# Nanobody variants against a DUF6894 domain-containing protein

The target is a DUF6894 domain-containing protein from Methylobacterium.

Target sequence: MPRYFFHTRIGADTITDPTGTELRDADHAWDVARDTAQAAMQAETASRLLGAVLVVTDAEGEVVLEFPFAEAVTLAPDSDETVH

Starting nanobody, numbered sequentially along the chain: QVQLQESGGGLVQPGGSLRLSCAASGFTFSDYHMSWVRQAPGEGREWVSNITPKGRYTFYADSVKGRFTIARDNVKNTLYLLMDSLKSDDTAVYYCARIKTGGIGVGGLSGIDVWGQGTQVTVSS

Modelled complex:
Amino acid sequence: MPRYFFHTRIGADTITDPTGTELRDADHAWDVARDTAQAAMQAETASRLLGAVLVVTDAEGEVVLEFPFAEAVTLAPDSDETVH
Amino acid sequence: QVQLQESGGGLVQPGGSLRLSCAASGFTFSDYHMSWVRQAPGEGREWVSNITPKGRYTFYADSVKGRFTIARDNVKNTLYLLMDSLKSDDTAVYYCARIKTGGIGVGGLSGIDVWGQGTQVTVSS
Repeated sequence: MPRYFFHTRIGADTITDPTGTELRDADHAWDVARDTAQAAMQAETASRLLGAVLVVTDAEGEVVLEFPFAEAVTLAPDSDETVH
Repeated sequence: QVQLQESGGGLVQPGGSLRLSCAASGFTFSDYHMSWVRQAPGEGREWVSNITPKGRYTFYADSVKGRFTIARDNVKNTLYLLMDSLKSDDTAVYYCARIKTGGIGVGGLSGIDVWGQGTQVTVSS
């Protein structure tokens, strides 16, 4: 299974994911990114993340998707038709 | 000036094929995630497909998976949508769209900062 890395960019700083997670495919990585961002924005630290972006890369460093944490506030868990 | 211009729309019979093109200018095309979005008559805009800057990853709405292919040519600054097995439900204005840095790369219209003018696709017998 491909390995994806879930980094958090806050301003000029990036908290890198040194390990990554093996996931089925890029659609699965999007689901994980959405769920991760939604969970983080329900936590007490949500205000720190309003300007932050969850950046998902593959093992070669290519960006697969970028998910602004602020966007998670406006998404319902089952309203997106990207599920297969 | 940032500009996206679609072409290649037209009238096609059900089961037919069509290739849409989108010429990009005024920005570094190869740095951006790109999207196709469509709008059927009397409907809201519906996300169709996304592609990553280098083209390695593509994402599709369930309604078009297996029938549509998004592609890009970063030398010619052109985005493509190859449409096969067209159905009447595919009738819509198709828009090329640029996703701003930090926008959602899959499954939505959030993060789109530049829209083309659209090209009409009509599927009827």

All structures and binding outcomes here come from computed models of the complex, not from measurement.

## CDR1 and CDR2 at the target's V63 to L65 strand

The first variant changes H to F at position 33 of the binder, where the histidine grazes target V63, V64 and L65. Binding is predicted to be about as strong as in the starting design, which remains the incumbent, or best design so far. F33 rests against target V63 and L65, and binder K54 gains a salt bridge to target E62, but these contacts bring no clear benefit.

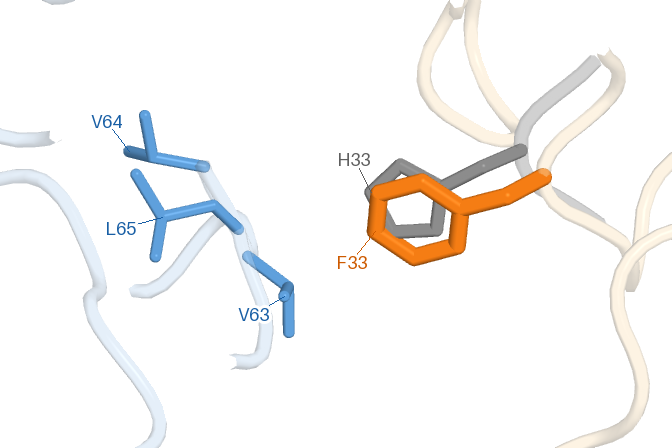
H to F at position 33 beside target V63, V64 and L65, with the old side chain gray, the new one orange and target residues blue. Only one of the repeated predictions is pictured each time, with dashes for its possible hydrogen bonds; only those that persist from model to model count as bonds in the text.

Next comes Y to L at position 57. This CDR2 tyrosine lies against target A26, D58 and V64 and hydrogen bonds to that aspartate. The prediction is that binding falls sharply. No reliable complex emerges, perhaps because leucine supplies neither the flat ring nor the hydroxyl.

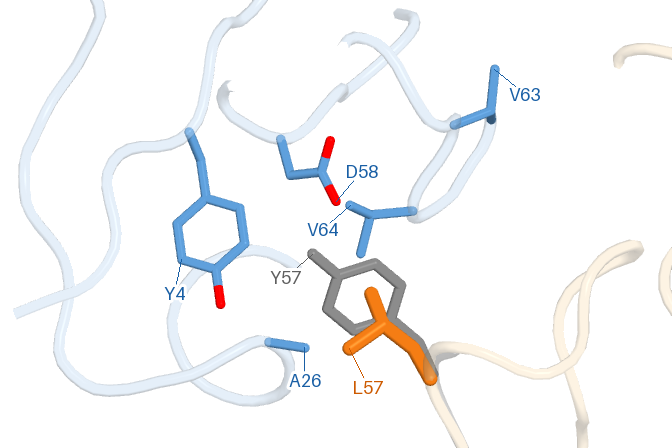
Y to L at position 57, overlaid on the incumbent's pose near target A26, D58 and V64.

G to Y at position 55 is paired with Y to F at position 57. The glycine has no consistent partner, while the tyrosine contacts target A26, D58 and V64. Against the incumbent, modelled binding is far weaker, and the binder's placement is uncertain. Phenylalanine keeps the ring but loses the hydroxyl, although bulk at position 55 could also be responsible.

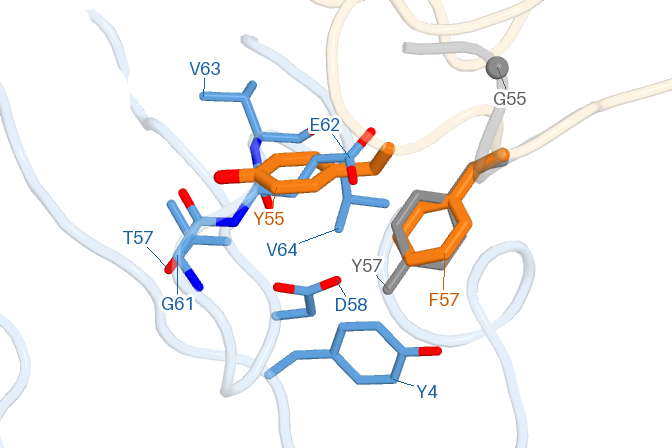
G to Y at position 55 and Y to F at position 57, overlaid near target D58, E62 and V64.

R to H at position 56 replaces an arginine that forms salt bridges with target D58, E60 and E62. With this mutation, the complex is expected to form about as readily, and the incumbent stays. H56 packs against target E62 and hydrogen bonds to it, suggesting that a polar contact can stand in for the salt bridges.

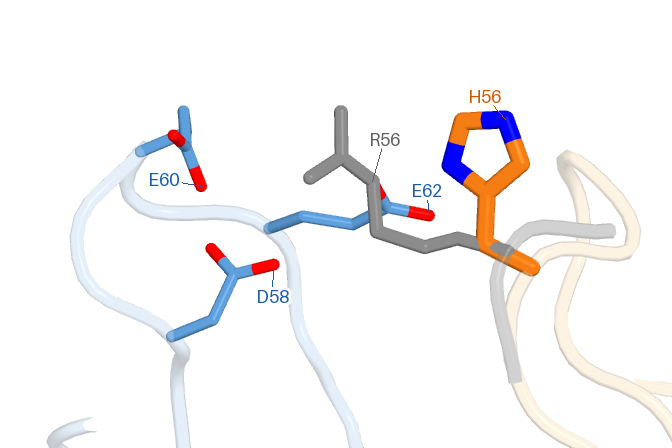
R to H at position 56 beside target D58, E60 and E62.

## CDR2 and CDR3 around target D58, W30 and E71

Y to S at position 57 comes with I to V at position 104. The tyrosine touches target A26, D58 and V64, and the CDR3 isoleucine leans on target E71. These mutations put predicted binding far below the incumbent's, with no dependable model of the complex. Losing the ring is the more drastic change and the likelier cause, but the effects are not separated.

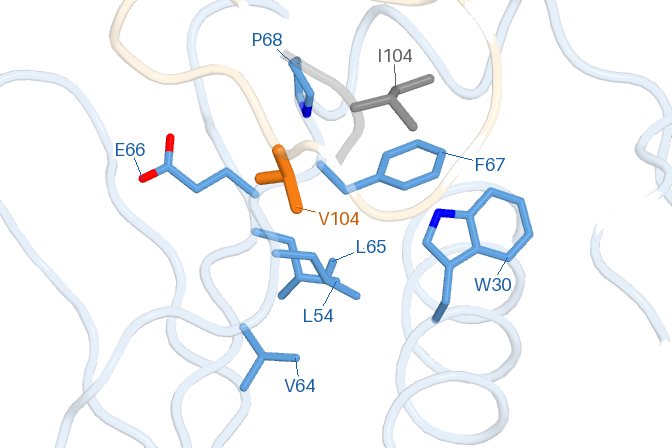
I to V at position 104, overlaid near target E66, F67 and P68.

R to S at position 56 and Y to V at position 57 replace the binder side chains that bond to target D58. In this variant, association with the target is predicted to be far weaker than in the incumbent. The binding geometry is unresolved; both replacements are probably too short to preserve the original contacts.

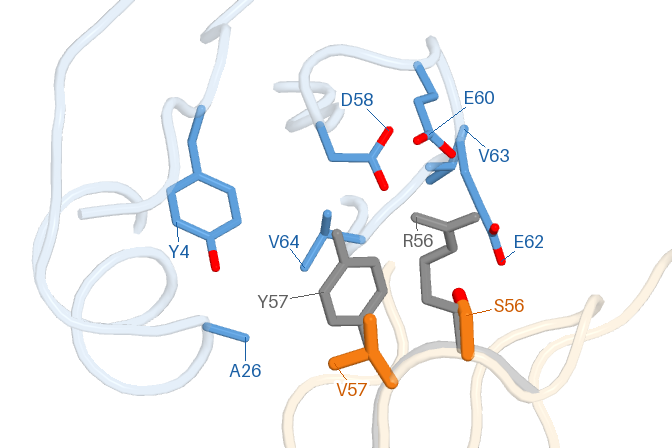
R to S at position 56 and Y to V at position 57, overlaid near target D58, E60, E62 and V64.

V to D at position 106 alters a residue that packs against target W30 and hydrogen bonds to it through the backbone. Here the computed verdict is that binding drops. The new contacts cannot be assigned reliably, but a carboxylate is costly to withdraw from water and probably suits the tryptophan ring poorly.

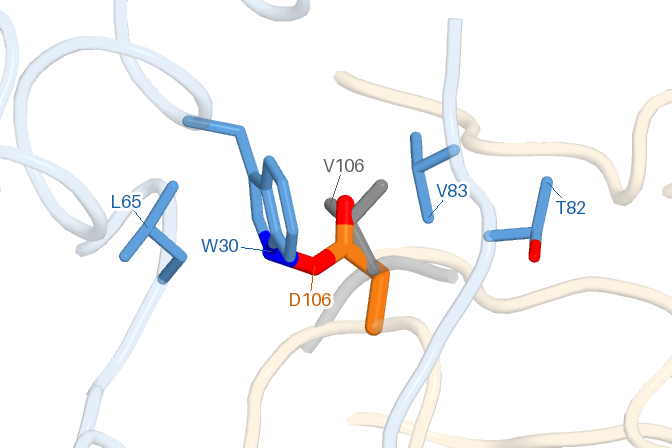
V to D at position 106 with target W30, L65, T82 and V83.

G to H at position 55 changes only the glycine that lacks a lasting target contact. Compared with the incumbent, predicted binding is far weaker, and no convincing pose is found. Lost contacts do not explain this. Glycine may permit a backbone turn that CDR2 needs, which would also fit the earlier variant with tyrosine here.

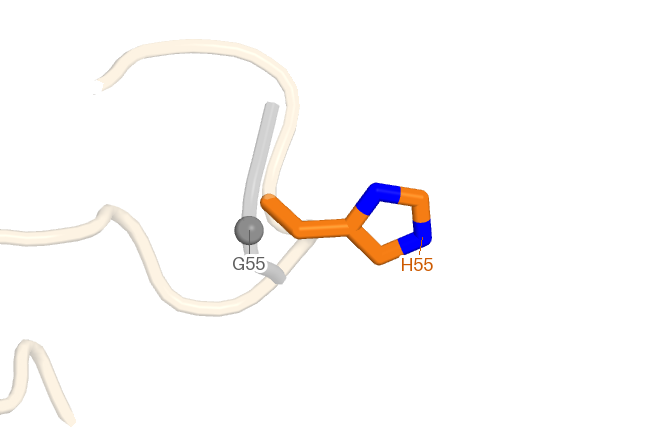
G to H at position 55, with no target residue close enough to be drawn.

V to Y at position 106 accompanies G to A at position 107. The valine sits on target W30, and the glycine brushes target D80 and T82. If the binder takes both, the modelled complex forms about as readily, so neither is kept. Y106 still packs against target W30, A107 skims target W30 and E71, and binder I104 shifts from target E71 to P68. An aromatic ring seems an adequate substitute for valine's nonpolar surface.

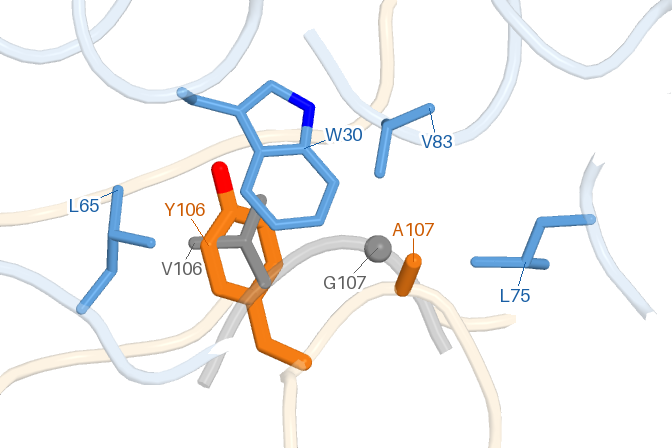
V to Y at position 106 and G to A at position 107 near target W30 and L65, with the old binder overlaid on the new pose.

## CDR2 at the acidic loop

R to Q at position 56 and Y to R at position 57 replace the arginine facing target D58, E60 and E62 and the tyrosine against target A26, D58 and V64. The pair sends predicted binding far down and leaves the pose uncertain. Moving the positive charge along by one residue apparently cannot make up for the tyrosine's fit.

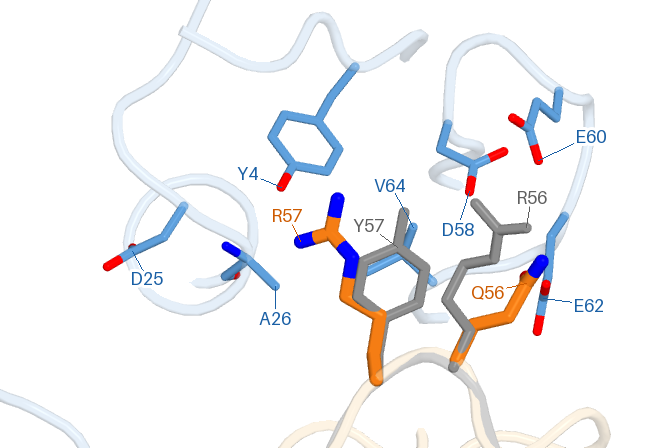
R to Q at position 56 and Y to R at position 57, overlaid near target A26, D58, E60 and E62.

Y to L at position 57 returns, now with T to S at position 101. The tyrosine bonds to target D58, whereas the threonine only grazes target R9 and E66. In this variant, the computed interaction is far weaker than in the incumbent, and no trustworthy pose results. Leucine alone behaved similarly, so it probably suffices to explain the loss.

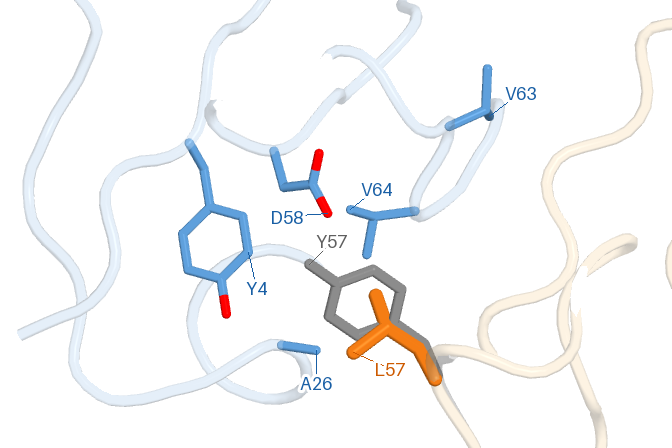
Y to L at position 57, overlaid near target Y4, A26, D58 and V64.

K to G at position 54 joins R to Y at position 56. The lysine lies against target E62, and the arginine pairs with target D58, E60 and E62. The prediction is a steep fall in binding, without a settled arrangement of the chains. Removing both positive charges beside an acidic loop is a plausible cause, as is a change in the shape of CDR2.

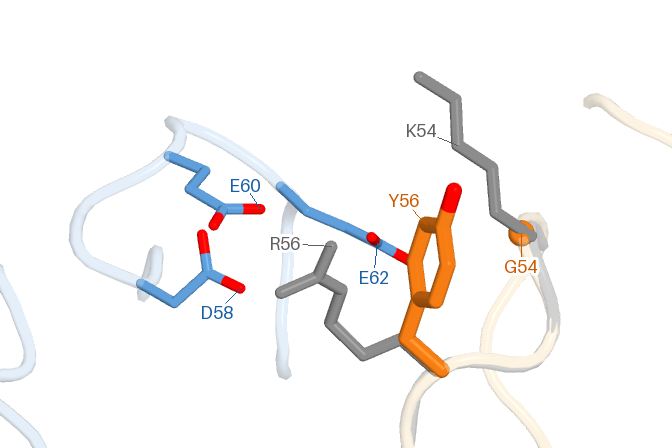
K to G at position 54 and R to Y at position 56, overlaid near target D58, E60 and E62.

## CDR3 at the helix bearing target D27 and W30

G to K at position 107 adds a long side chain where glycine lightly touches target D80 and T82. Against the incumbent, predicted binding is stronger, and this variant becomes the new incumbent. K107 forms a salt bridge with target D27 and packs against target W30. These gains appear to outweigh the loss of binder G102's backbone hydrogen bond to target E66 and binder I104's packing against target E71.

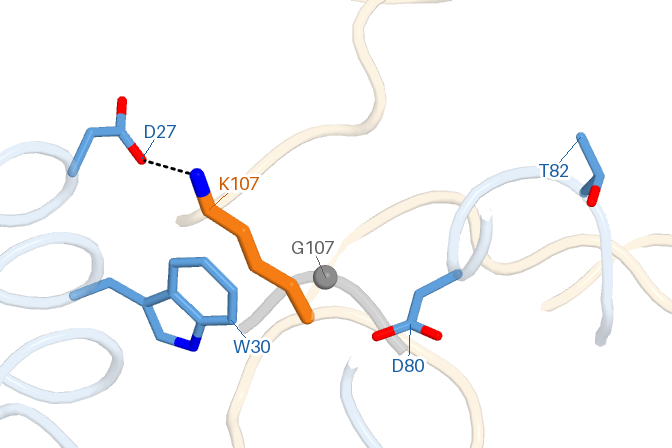
G to K at position 107 with target D27, W30, D80 and T82.

On this background, Y to F at position 57 is combined with K to R at position 107. The tyrosine bonds to target D58, and the lysine contacts target D27 and W30. With both mutations, the complex is expected to form far less readily. Its geometry is unclear. Since arginine keeps the charge, suspicion falls on the missing hydroxyl, though neither mutation is tested alone.

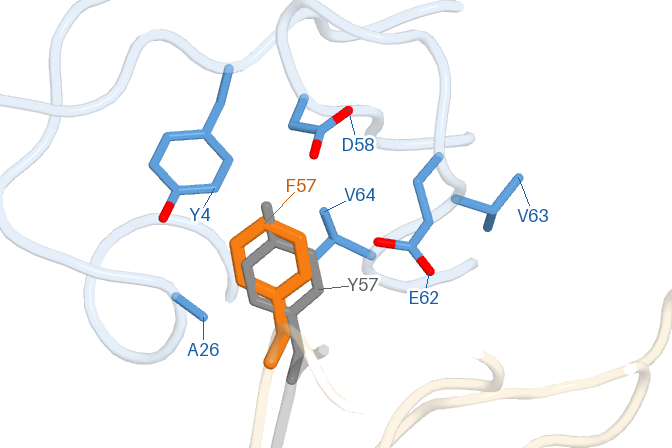
Y to F at position 57 beside target A26, D58 and V64.

G to S at position 103 comes with K to Q at position 107. In the incumbent, this glycine's backbone hydrogen bonds to target E66, and the lysine engages target D27 and W30. Together the mutations lower predicted binding. S103 makes only glancing contact with target E66, while Q107 keeps the packing against target W30 without the salt bridge. Either lost polar contact could account for the decline.

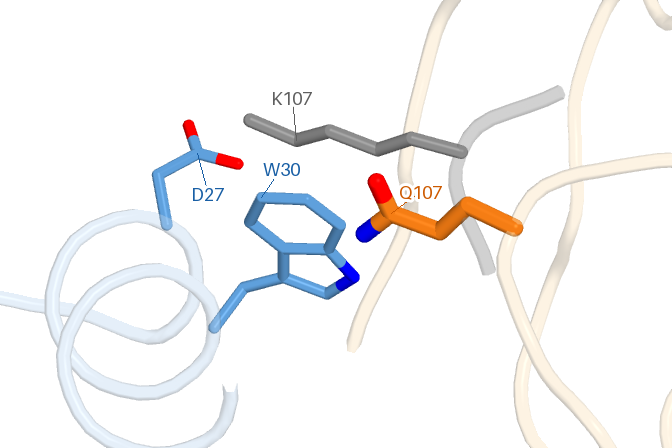
K to Q at position 107 beside target D27 and W30.

## CDR1 and CDR3 along target V63 to E71

H to F at position 33 is now paired with G to A at position 108. The histidine skims target V63 and V64, and the glycine has no regular partner. In this variant, modelled binding is stronger than in the incumbent, and both mutations are carried forward. F33 lies along target V63, V64, L65 and E66, A108 finds no steady contact, and a hydrogen bond between the backbones of binder G105 and target E66 disappears. Broader packing on this largely nonpolar strand is a likely benefit. Yet F33 alone made little difference earlier, so it may depend on binder K107, or A108 may help by shaping the loop.

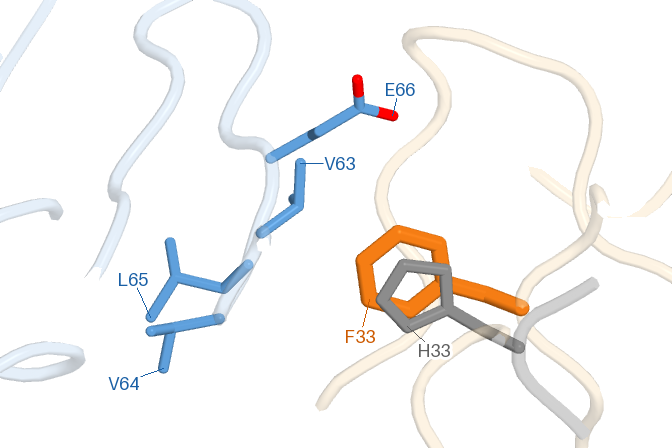
H to F at position 33 beside target V63, V64, L65 and E66.

T to R at position 101 accompanies I to R at position 104. The threonine brushes target R9 and E66, and the isoleucine now packs against target F67, P68 and E71. The computed verdict is that binding rises, and the pair enters the incumbent. R104 retains that packing and adds a salt bridge to target E71, while R101 merely grazes target E66. The contacts point toward position 104, but no variant isolates it, and either added charge might suit this acidic surface.

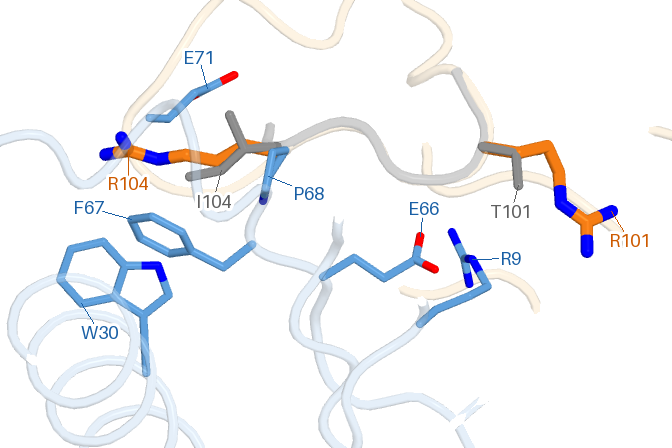
T to R at position 101 and I to R at position 104 with target R9, E66, F67, P68 and E71.

## CDR2 and CDR3 around target A26, W30 and D58

R to E at position 56 is combined with K to R at position 107. In the current incumbent, R56 forms salt bridges with target D58 and E60 and touches target E62, while K107 rests on target W30 without its earlier salt bridge. Relative to the incumbent, predicted binding is far weaker, with no reliable pose. Glutamate is probably repelled by the acidic loop, although R107, also present in an earlier much weaker prediction, may contribute.

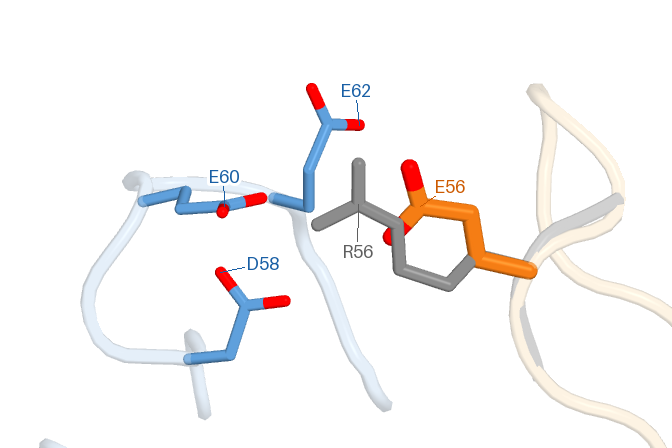
R to E at position 56, overlaid near target D58, E60 and E62.

Y to M at position 57 and F to L at position 59 replace two rings, the first against target A26, D58 and V64 and the second against target A26 and D27. If the binder takes both, the complex is predicted to form far less readily. The model offers no firm placement. Hydrophobic character alone seems insufficient here, though the share due to position 59 is unknown.

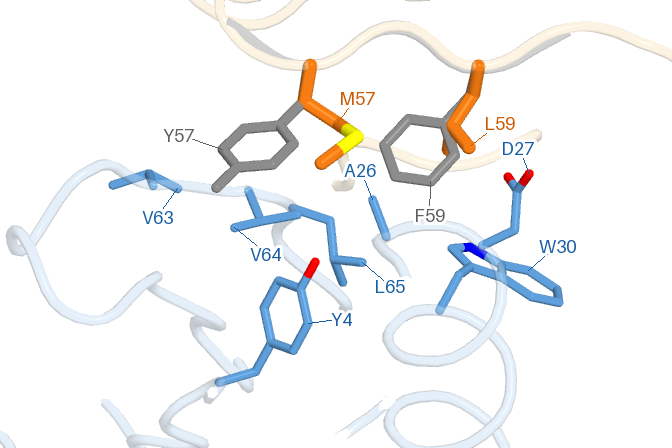
Y to M at position 57 and F to L at position 59, overlaid near target A26, D27 and V64.

## The whole interface

The best design overall carries F33, R101, R104, K107 and A108, and is predicted to bind far better than the start, with a confidently modelled interface.

Its sequence is: QVQLQESGGGLVQPGGSLRLSCAASGFTFSDYFMSWVRQAPGEGREWVSNITPKGRYTFYADSVKGRFTIARDNVKNTLYLLMDSLKSDDTAVYYCARIKRGGRGVKALSGIDVWGQGTQVTVSS

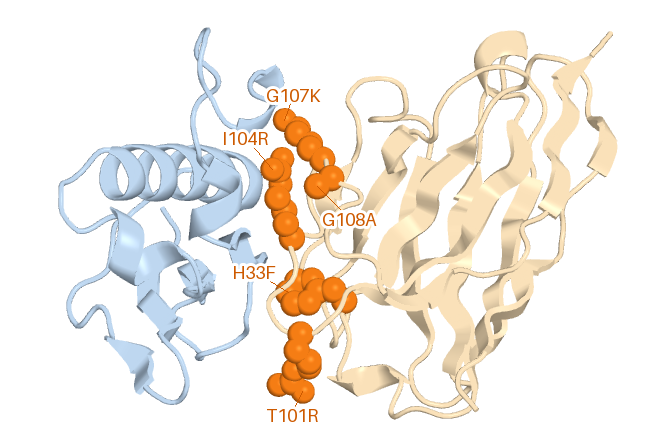
The final complex, with the target pale blue, the binder pale orange and side chains that differ from the start as orange spheres.

In the binder's CDR2, the predictions favor tyrosine at position 57, with its ring against target A26 and V64 and a hydrogen bond to target D58. Every variant that replaces it fares far worse. Around it, binder T52 packs against target V64 and binder F59 against target A26 and D27, while binder K54 and R56 meet the target's acidic D58, E60 and E62. Histidine is tolerated at position 56, and position 55 is best left as glycine.

In the other loops, the favored combination places phenylalanine at position 33 on the target's V63 to E66 strand, and arginine at position 104 across target F67, P68 and E71. Target W30 is met by valine or possibly tyrosine at position 106 and by lysine at position 107, which can also reach target D27. Hydrogen bonds run from binder G102 to target E66 and from binder S110 to target E71. The predictions disfavor replacing binder Y57, adding bulk at position 55, removing both positive charges at positions 54 and 56, and placing an acidic side chain at position 106 or, probably, position 56.